The binder covers a surface of a NIPSNAP domain-containing protein from Pseudomonadota that is built largely from helices, with some strand and loop residues alongside. Exposed isoleucine, proline and leucine side chains form a hydrophobic patch bordered by arginines and glutamates, and a group of aromatic residues lies nearby. The binder is a helical miniprotein of 83 residues. All structures and binding outcomes described here are computed, not measured.

Target sequence: MQSEAIVCEVRYRLDPQKRAEFEEYGRAWVRLIERFGGTHYGFFVPRAAPSNTTISFPGKGRHGEADVAVALFGFPNDAAYRRYRIELPLDPEAAAVIERFAEPPFESYERIFLQPLSGQL

Starting binder sequence: MSEKEKEAKKQVRLALLVAFKAIQEKDLSEETLEVLREQIAKARFALKDVDLEKPDSLTLENVFEKAKTPEAKKEFGPYLRAP

This is the structural model for those sequences.
Amino acid sequence: MQSEAIVCEVRYRLDPQKRAEFEEYGRAWVRLIERFGGTHYGFFVPRAAPSNTTISFPGKGRHGEADVAVALFGFPNDAAYRRYRIELPLDPEAAAVIERFAEPPFESYERIFLQPLSGQL
Amino acid sequence: MSEKEKEAKKQVRLALLVAFKAIQEKDLSEETLEVLREQIAKARFALKDVDLEKPDSLTLENVFEKAKTPEAKKEFGPYLRAP
């Protein structure tokens, strides 16, 4: 059985001086994603690695950058994702969040689209 | 301005905003077109009871032409910035 579900990962590069504002941004978007029929799987902010953490696959792995946050959310299919994107500013709460964060509280981001492994969502 | 006039202006603005987002698509999706038609219908309905512009002047073609203006880009550009 093949899933039509779509998962979006957004990776943010943060300014530590804007950490609190970024967390407020994140909490608002968790609510908005769910309001528009998405499922938010988590919004995660950077933290220090646990002490004495080693690399499981030497030569293949490394510790990532210290200023990265990740949001992970999904929709049932492409059409649902597109509808979310087009309908978003029609909602007064969403419009207010967009306007509040017109100057975004992050330095940059990148976004990728993922497919769940079979049976996982 | 009356509450009915405020509502009509809001609905016309939303129709323009949806049209602005629609013109960013390489191929206009059926989902986007469906939302746009619904917003135009709402705006036309809201215009019936006010002395602003006539509902019949708010057509799909008319709304797209207004959405392509520099004024629309300035006003609606921020709404392209969502996850």
């Amino acid at each position: 059985m093949q899933s039509e579900a779509i998962v979006c990962e957004v990776r943010y590069r943060l300014d530590p001086q804007k950490r609190a504002e970024f967390e407020e941004y994140g909490r608002a978007w968790v609510r908005l994603i769910e309001r528009f029929g998405g499922t938010h799987y988590g919004f995660f902010v950077p933290r220090a690695a646990p002490s004495n953490t080693t690399i499981s696959f030497p030569g293949k792995g490394r510790h990532g950058e210290a200023d990265v946050a990740v949001a992970l959310f999904g929709f049932p299919n492409d059409a649902a994702y597109r509808r979310y994107r087009i309908e978003l500013p029609l909602d007064p709460e969403a419009a207010a969040v967009i306007e509040r964060f017109a100057e975004p509280p992050f330095e940059s981001y990148e976004r990728i689209f993922l497919q769940p492994l079979s049976g996982q969502l | 301005m009356s509450e009915k006039e405020k509502e009509a202006k809001k609905q016309v603005r939303l129709a323009l905003l949806v049209a602005f987002k629609a013109i960013q698509e390489k191929d206009l999706s059926e989902e986007t077109l469906e939302v746009l038609r619904e917003q135009i219908a709402k705006a036309r309905f809201a215009l019936k009871d006010v002395d602003l512009e006539k509902p019949d002047s708010l057509t799909l073609e008319n709304v797209f032409e207004k959405a392509k203006t520099p004024e629309a880009k300035k006003e609606f550009g921020p709404y392209l910035r969502a996850p």

In the starting model, binder helices 1 and 2 lie across the patch formed by target Ile86, Pro89 and Leu90. Binder helix 4 sets Tyr79 against target Pro89, Ala95 and Ile98, and the binder's C-terminal tail reaches target Trp29 and Phe73. Each variant is made from, and compared with, the parent sequence, meaning the best design up to that point.

With E31D, predicted affinity decreases. Glu31, in binder helix 2, rests against target Ala79 and forms a salt bridge with target Arg82, whereas the aspartate variant cannot be placed reliably on the target. Aspartate keeps the charge but is one methylene shorter, which suggests that reach matters here. Glu31 stays.

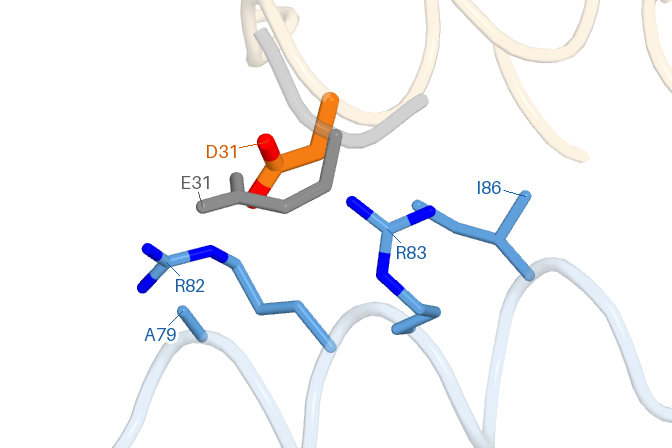
E31D beside target Ala79, Arg82, Arg83 and Ile86, with the old side chain in gray, the new one in orange and target residues in blue. These views use one predicted model apiece and draw its polar contacts as dashes; the text counts only contacts that most of the models share.

R81K leaves predicted affinity about the same. Arg81, in binder helix 4, only grazes target Ala102, and the lysine donates a hydrogen bond to that residue's backbone. Both side chains are long, flexible and positive, and the new bond may be worth little more than one made to water. The substitution is not kept.

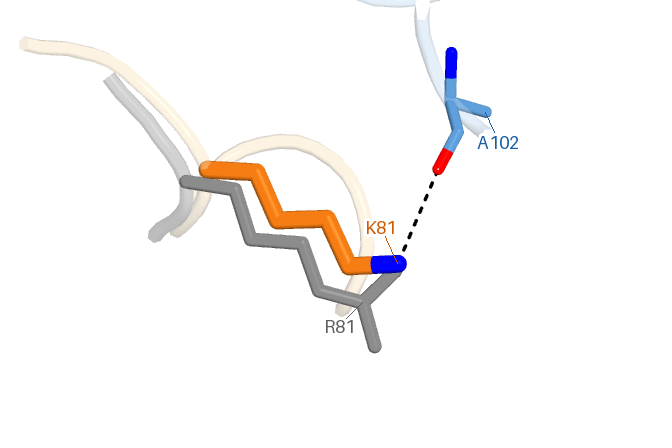
R81K shown with target Ala102.

The A82E variant ranks about level with the parent sequence. Ala82, in the binder's tail, contacts target Trp29 and hydrogen-bonds through its backbone to target Arg85. Glutamate preserves these interactions and also reaches target Leu88 and Ile98. Elsewhere, binder Arg13 gains a salt bridge with target Glu99, and binder Pro78 meets target Ala102. The cost of putting a carboxylate among hydrophobic side chains may cancel these additions, and the alanine is retained.

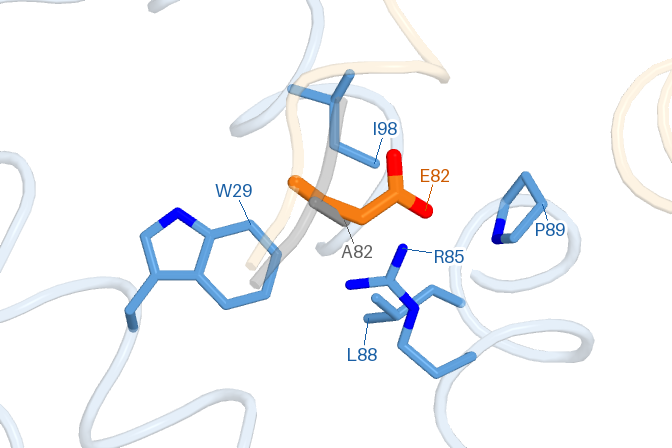
A82E among target Trp29, Arg85, Leu88, Pro89 and Ile98.

V35L is predicted to impair binding. Val35, in binder helix 2, sits against target Ile86 and Glu87, and with leucine the model finds no dependable binding arrangement. Leucine is also hydrophobic, but it branches one carbon farther from the backbone, so its shape may be a poor match for this spot. The parent sequence is unchanged.

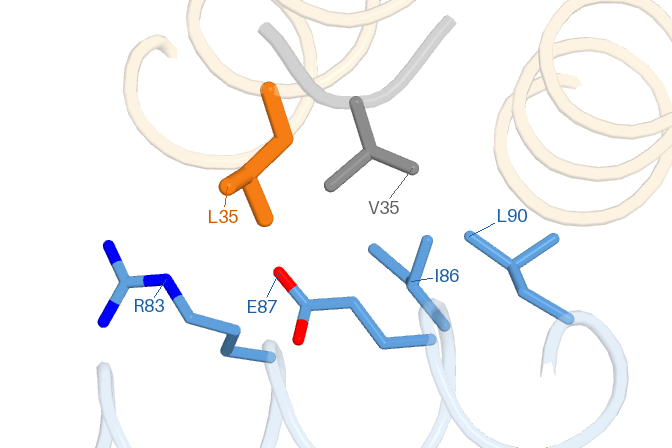
V35L next to target Arg83, Ile86, Glu87 and Leu90.

Predicted affinity is lower for L17M. Leu17, in binder helix 1, lies against the ring of target Pro89, while the methionine variant's position on the target is uncertain. A branched aliphatic side chain plausibly makes a firmer seat for that ring than a longer, more flexible one. The methionine is discarded.

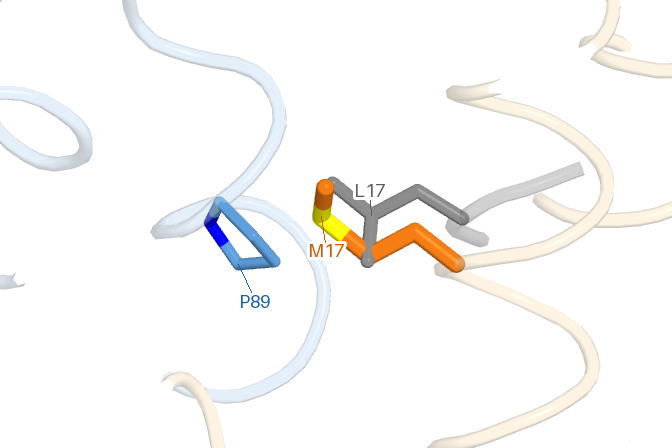
L17M shown with target Pro89.

S29T makes no appreciable difference to the ranking. Ser29, in the loop between binder helices 1 and 2, brushes target Arg82, and threonine has no persistent target contact. Binder Arg13 and Glu25 gain salt bridges with target Glu99 and Arg85, respectively, and binder Pro78 meets target Ala102, while binder Val18 loses target Ile86. These shifts bring no net predicted benefit, so Ser29 remains.

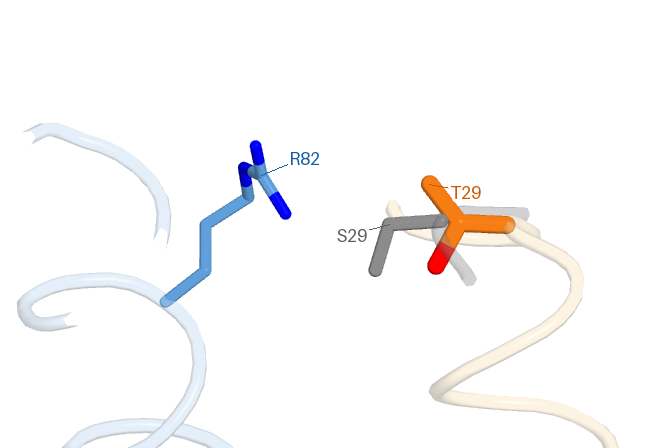
S29T shown with target Arg82.

For L14M, predicted affinity is essentially unchanged. Leu14, in binder helix 1, contacts target Leu90, and methionine does the same. The two have similar volumes and appear interchangeable on this part of the hydrophobic patch. The parent sequence keeps its leucine.

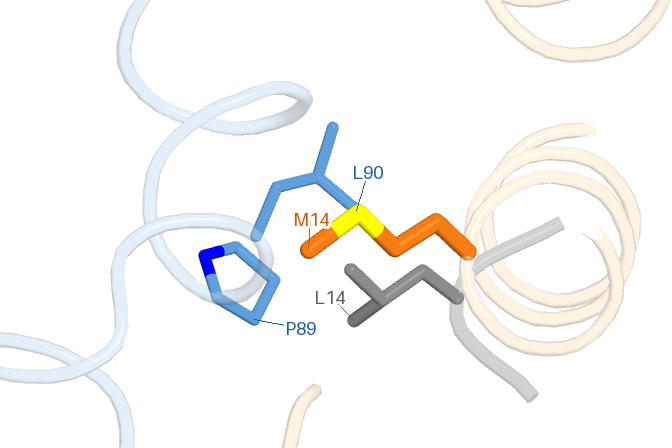
L14M beside target Pro89 and Leu90.

E34D+P83R ranks lower. In the parent sequence, Glu34 of helix 2 forms a salt bridge with target Arg83. The binder's terminal Pro83 nestles against target Trp29 and Phe73, with backbone hydrogen bonds to target Tyr84 and Arg85. The variant yields no reliable complex. Shortening the acid could strain the salt bridge, and a long, charged arginine could fit poorly where the proline ring sits, but their effects cannot be separated. Neither is carried forward.

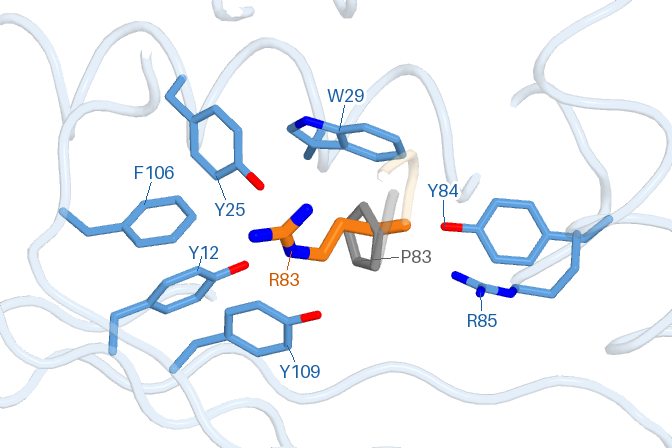
P83R among target Tyr12, Tyr25, Trp29, Tyr84, Arg85, Phe106 and Tyr109.

The modelled interface deteriorates with L14W. Where binder Leu14 meets target Leu90 in the parent sequence, tryptophan leaves the binder without a well-defined placement. Since methionine is tolerated here, the likely problem is the size and rigidity of the indole ring. Leu14 is retained.

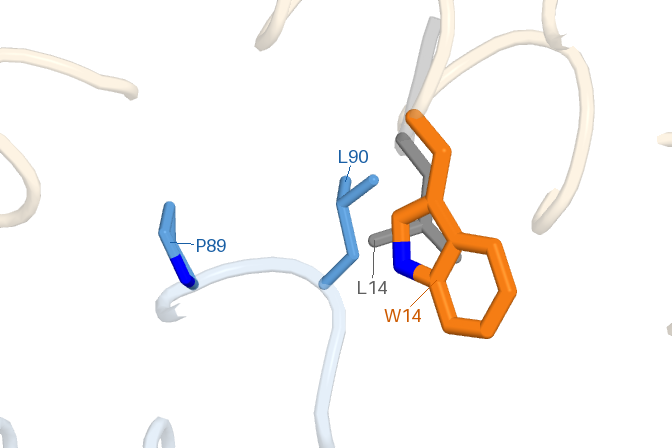
L14W beside target Pro89 and Leu90.

With D27N, predicted affinity increases. Asp27, in the loop after binder helix 1, has no lasting target contact, but asparagine hydrogen-bonds to the backbone of target Arg82 and lies against target Arg82 and Ile86. An amide can donate a hydrogen bond where a carboxylate cannot, which may let the loop settle onto the target. Binder Glu25 also gains packing and a salt bridge with target Arg85, and the backbone of binder Leu80 bonds to the same arginine. In exchange, binder Val18 loses target Ile86, and binder Glu31 loses target Ala79 and Arg82. This variant becomes the parent sequence.

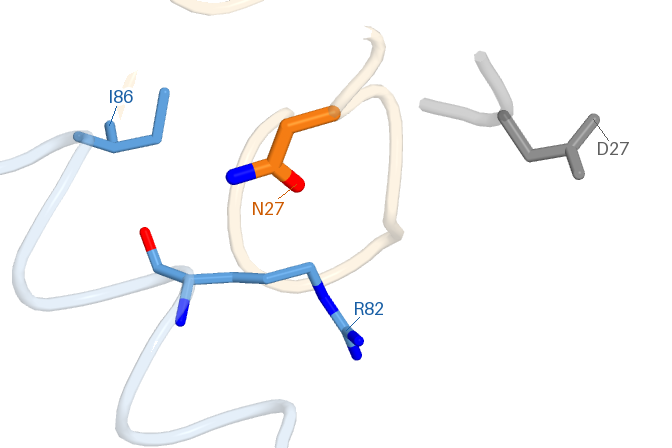
D27N with target Arg82 and Ile86, the old binder superimposed on the new pose.

Q11R+N27D is predicted to impair binding. Position 11, in binder helix 1, makes no consistent target contact as either glutamine or arginine. The restored binder Asp27 forms a salt bridge with target Arg82 but lacks the asparagine's bond to the target backbone and its contact with target Ile86. Binder Leu80 also loses its backbone bond to target Arg85. Given the result for D27N alone, the reversion is the likelier cause, despite its new charge pair. Both substitutions are dropped.

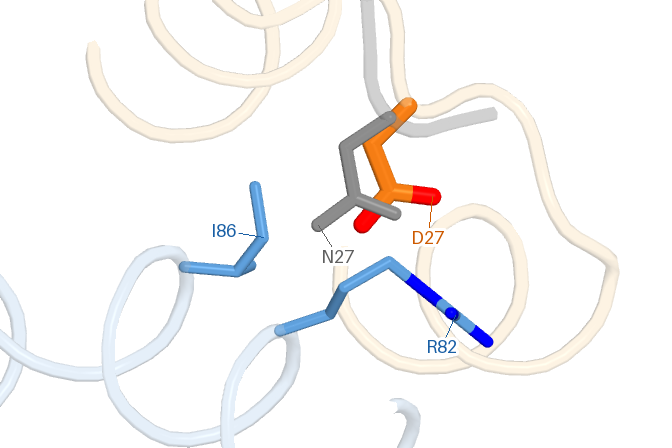
N27D with target Arg82 and Ile86.

E31D+P83N ranks far lower. In the current parent sequence, Glu31 only skims target Ala79 and Arg83, while Pro83 still sits against target Trp29 and Phe73 and bonds through its backbone to target Tyr84 and Arg85. No trustworthy arrangement emerges for the variant. A polar asparagine may be a poor replacement for proline against aromatic rings, but E31D is unfavorable alone in the starting design, so the loss cannot be assigned to P83N only. The parent sequence stands.

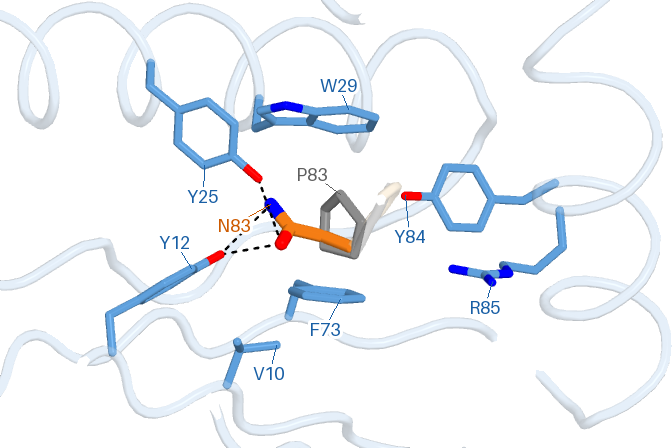
P83N among target Val10, Tyr12, Tyr25, Trp29, Phe73, Tyr84 and Arg85.

N27S decreases predicted affinity sharply. Binder Asn27 bonds to the backbone of target Arg82 and contacts target Ile86, whereas the serine variant cannot be positioned with any certainty. Serine can also donate a hydrogen bond but is probably too short to fill the same role. Together with the aspartate results, this suggests that both the length and the neutral amide of asparagine matter, and Asn27 stays.

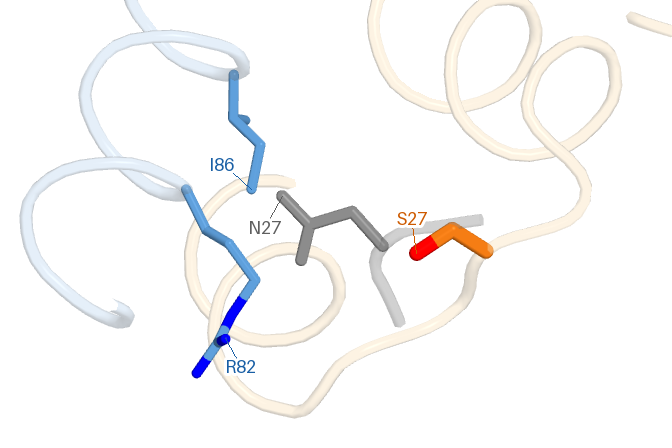
N27S with target Arg82 and Ile86.

L28S+V35I is predicted to improve binding. Binder loop position 28 has no stable target contact before or after. At binder position 35, valine contacts target Ile86 alone in this parent sequence, and isoleucine extends to target Glu87 as well. Binder Asn27 loses its hydrogen bond to the backbone of target Arg82, so that bond appears dispensable. Unlike leucine, isoleucine adds a carbon while keeping valine's beta branch, which could explain their different outcomes, although a contribution from the serine cannot be excluded. Both substitutions enter the parent sequence.

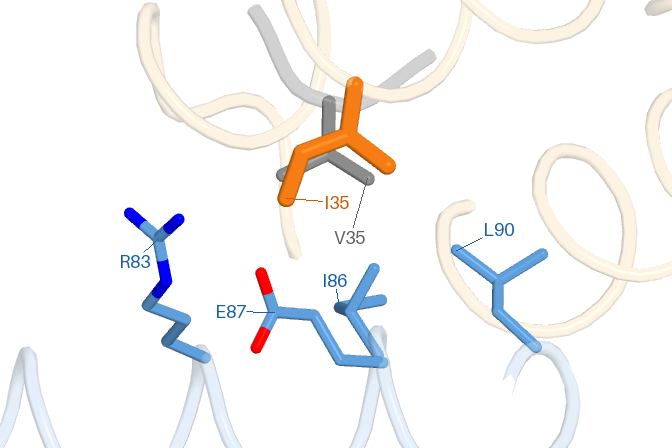
V35I next to target Arg83, Ile86, Glu87 and Leu90.

Predicted affinity is higher with L17I. Binder residue 17 lies against target Pro89 in either form, and binder Arg13, a helical turn away, gains a salt bridge with target Glu99. That bridge also appears in variants with no predicted gain, so the contacts do not fully explain the result. The preference for isoleucine over leucine, and leucine over methionine, suggests that bulk close to the backbone suits the proline ring. Ile17 is carried forward.

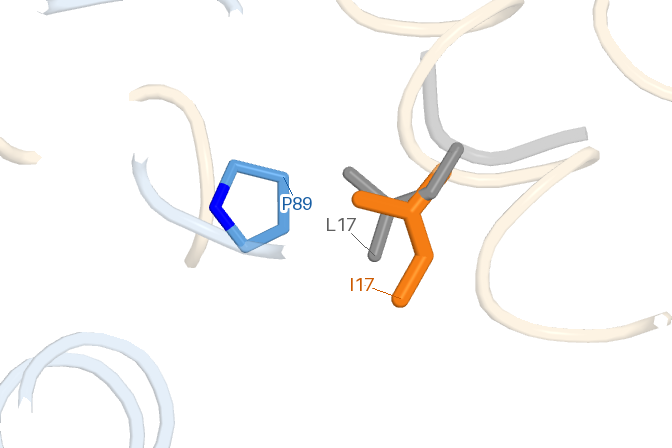
L17I shown with target Pro89.

With E25K, the modelled interface deteriorates severely. Glu25, at the end of binder helix 1, lies along target Arg85 and forms a salt bridge with it, and the lysine variant has no credible bound position. Reversing the charge probably turns attraction into repulsion, beside an arginine that also holds the backbone of the binder's tail. Glu25 is kept.

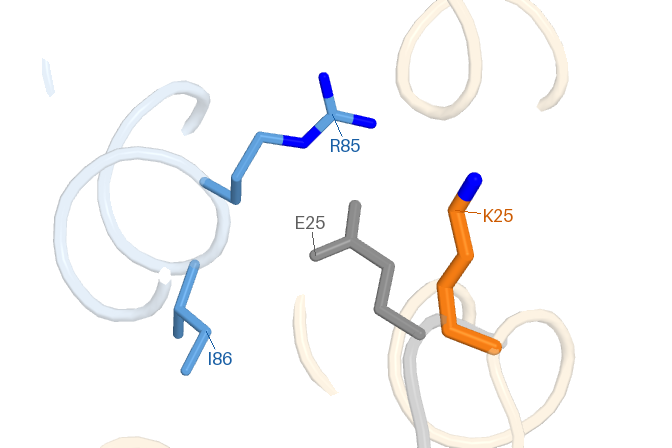
E25K beside target Arg85 and Ile86.

K21M+K73E ranks higher. Lys21, in binder helix 1, contacts target Ile86 and Pro89 and hydrogen-bonds to the backbone of target Arg85, but it also brings a positive charge close to that arginine. Methionine makes only light contact with target Arg85, Ile86 and Leu88. Position 73, in binder helix 4, has no sustained target contact with either charge. Farther along the binder, Leu80 gains a backbone bond to target Arg111 and Arg81 settles against target Pro104 and Tyr109, while binder Ile35 loses target Glu87. Relief of repulsion is a plausible reason for the gain, but both substitutions make the binder less positive and neither is tested alone. The pair joins the parent sequence.

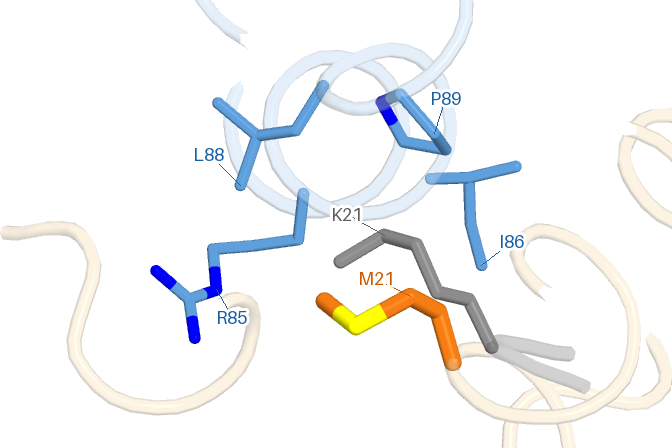
K21M among target Arg85, Ile86, Leu88 and Pro89.

Predicted affinity is much lower for L80M+A82G. In the parent sequence, the backbones of Leu80 and Ala82 each bond to target Arg85 and Arg111, and Ala82 fits against target Trp29, Leu88 and Ile98. In the variant, Met80 merely grazes target Arg85 and Tyr109, and Gly82 keeps only the bond to target Arg85. Binder Met21 gains contact with target Pro89, but binder Lys26 loses its backbone bond to target Arg82, and binder Asn27 and Tyr79 lose packing against target Ile86 and Glu99, respectively. Glycine removes a methyl group and loosens the backbone, which could unseat the tail, though the methionine may share responsibility. Neither is kept.

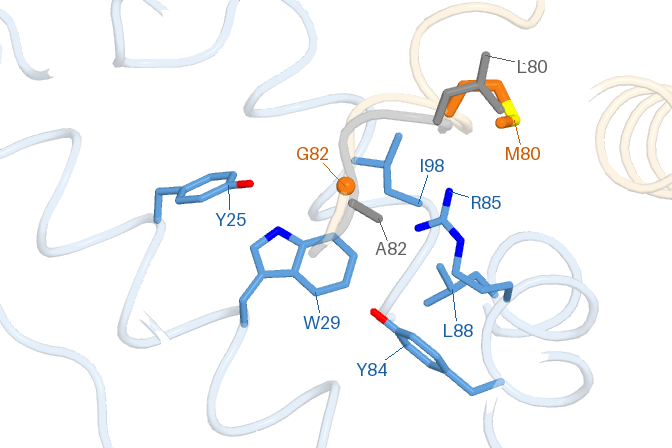
L80M+A82G among target Tyr25, Trp29, Tyr84, Arg85, Leu88 and Ile98.

The best design overall carries L17I+K21M+D27N+L28S+V35I+K73E. It ranks far higher than the starting design, and its interface is predicted with confidence.

Final binder sequence: MSEKEKEAKKQVRLALIVAFMAIQEKNSSEETLEILREQIAKARFALKDVDLEKPDSLTLENVFEKAKTPEAEKEFGPYLRAP

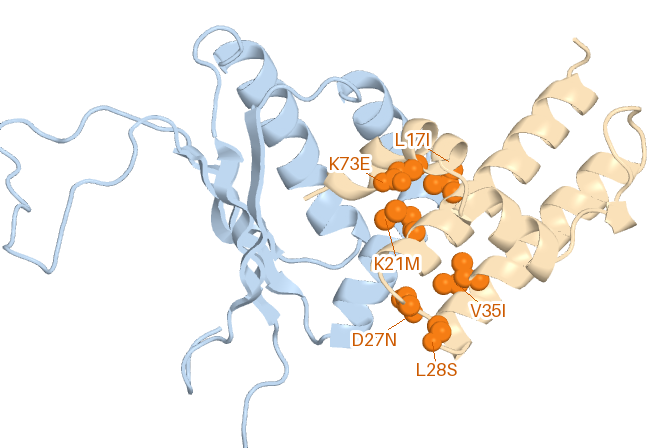
The whole final complex, with the target in pale blue, the binder in pale orange and side chains that differ from the start as orange spheres.

The predictions favor a binder that covers target Ile86, Pro89 and Leu90 with moderately sized aliphatic side chains, at binder positions 14, 17, 18 and 35. Isoleucine is preferred at 17 and, alongside Ser28, at 35, while leucine or methionine serves at 14. Around this patch, the models pair binder Glu25 with target Arg85, binder Glu31 with target Arg83 and binder Arg13 with target Glu99. A neutral asparagine at binder position 27 is favored against target Arg82 and Ile86, and an uncharged residue at 21 is favored at least in combination with K73E.

The binder's C-terminal segment carries the other part of the modelled interface. Its Tyr79 spans target Leu88, Pro89, Ala95 and Ile98 and hydrogen-bonds to target Glu99, and its Arg81 lies against target Pro104, Phe106 and Tyr109. The binder backbone at 80 and 82 engages target Arg85 and Arg111, while its compact Ala82 and Pro83 meet target Trp29. The predictions argue against a positive charge at binder position 25, serine or aspartate at 27, a shortened acid at 31, tryptophan at 14, methionine at 17 and leucine at 35. On the less direct evidence of paired substitutions, they also discourage glycine at 82 and polar or charged replacements for Pro83.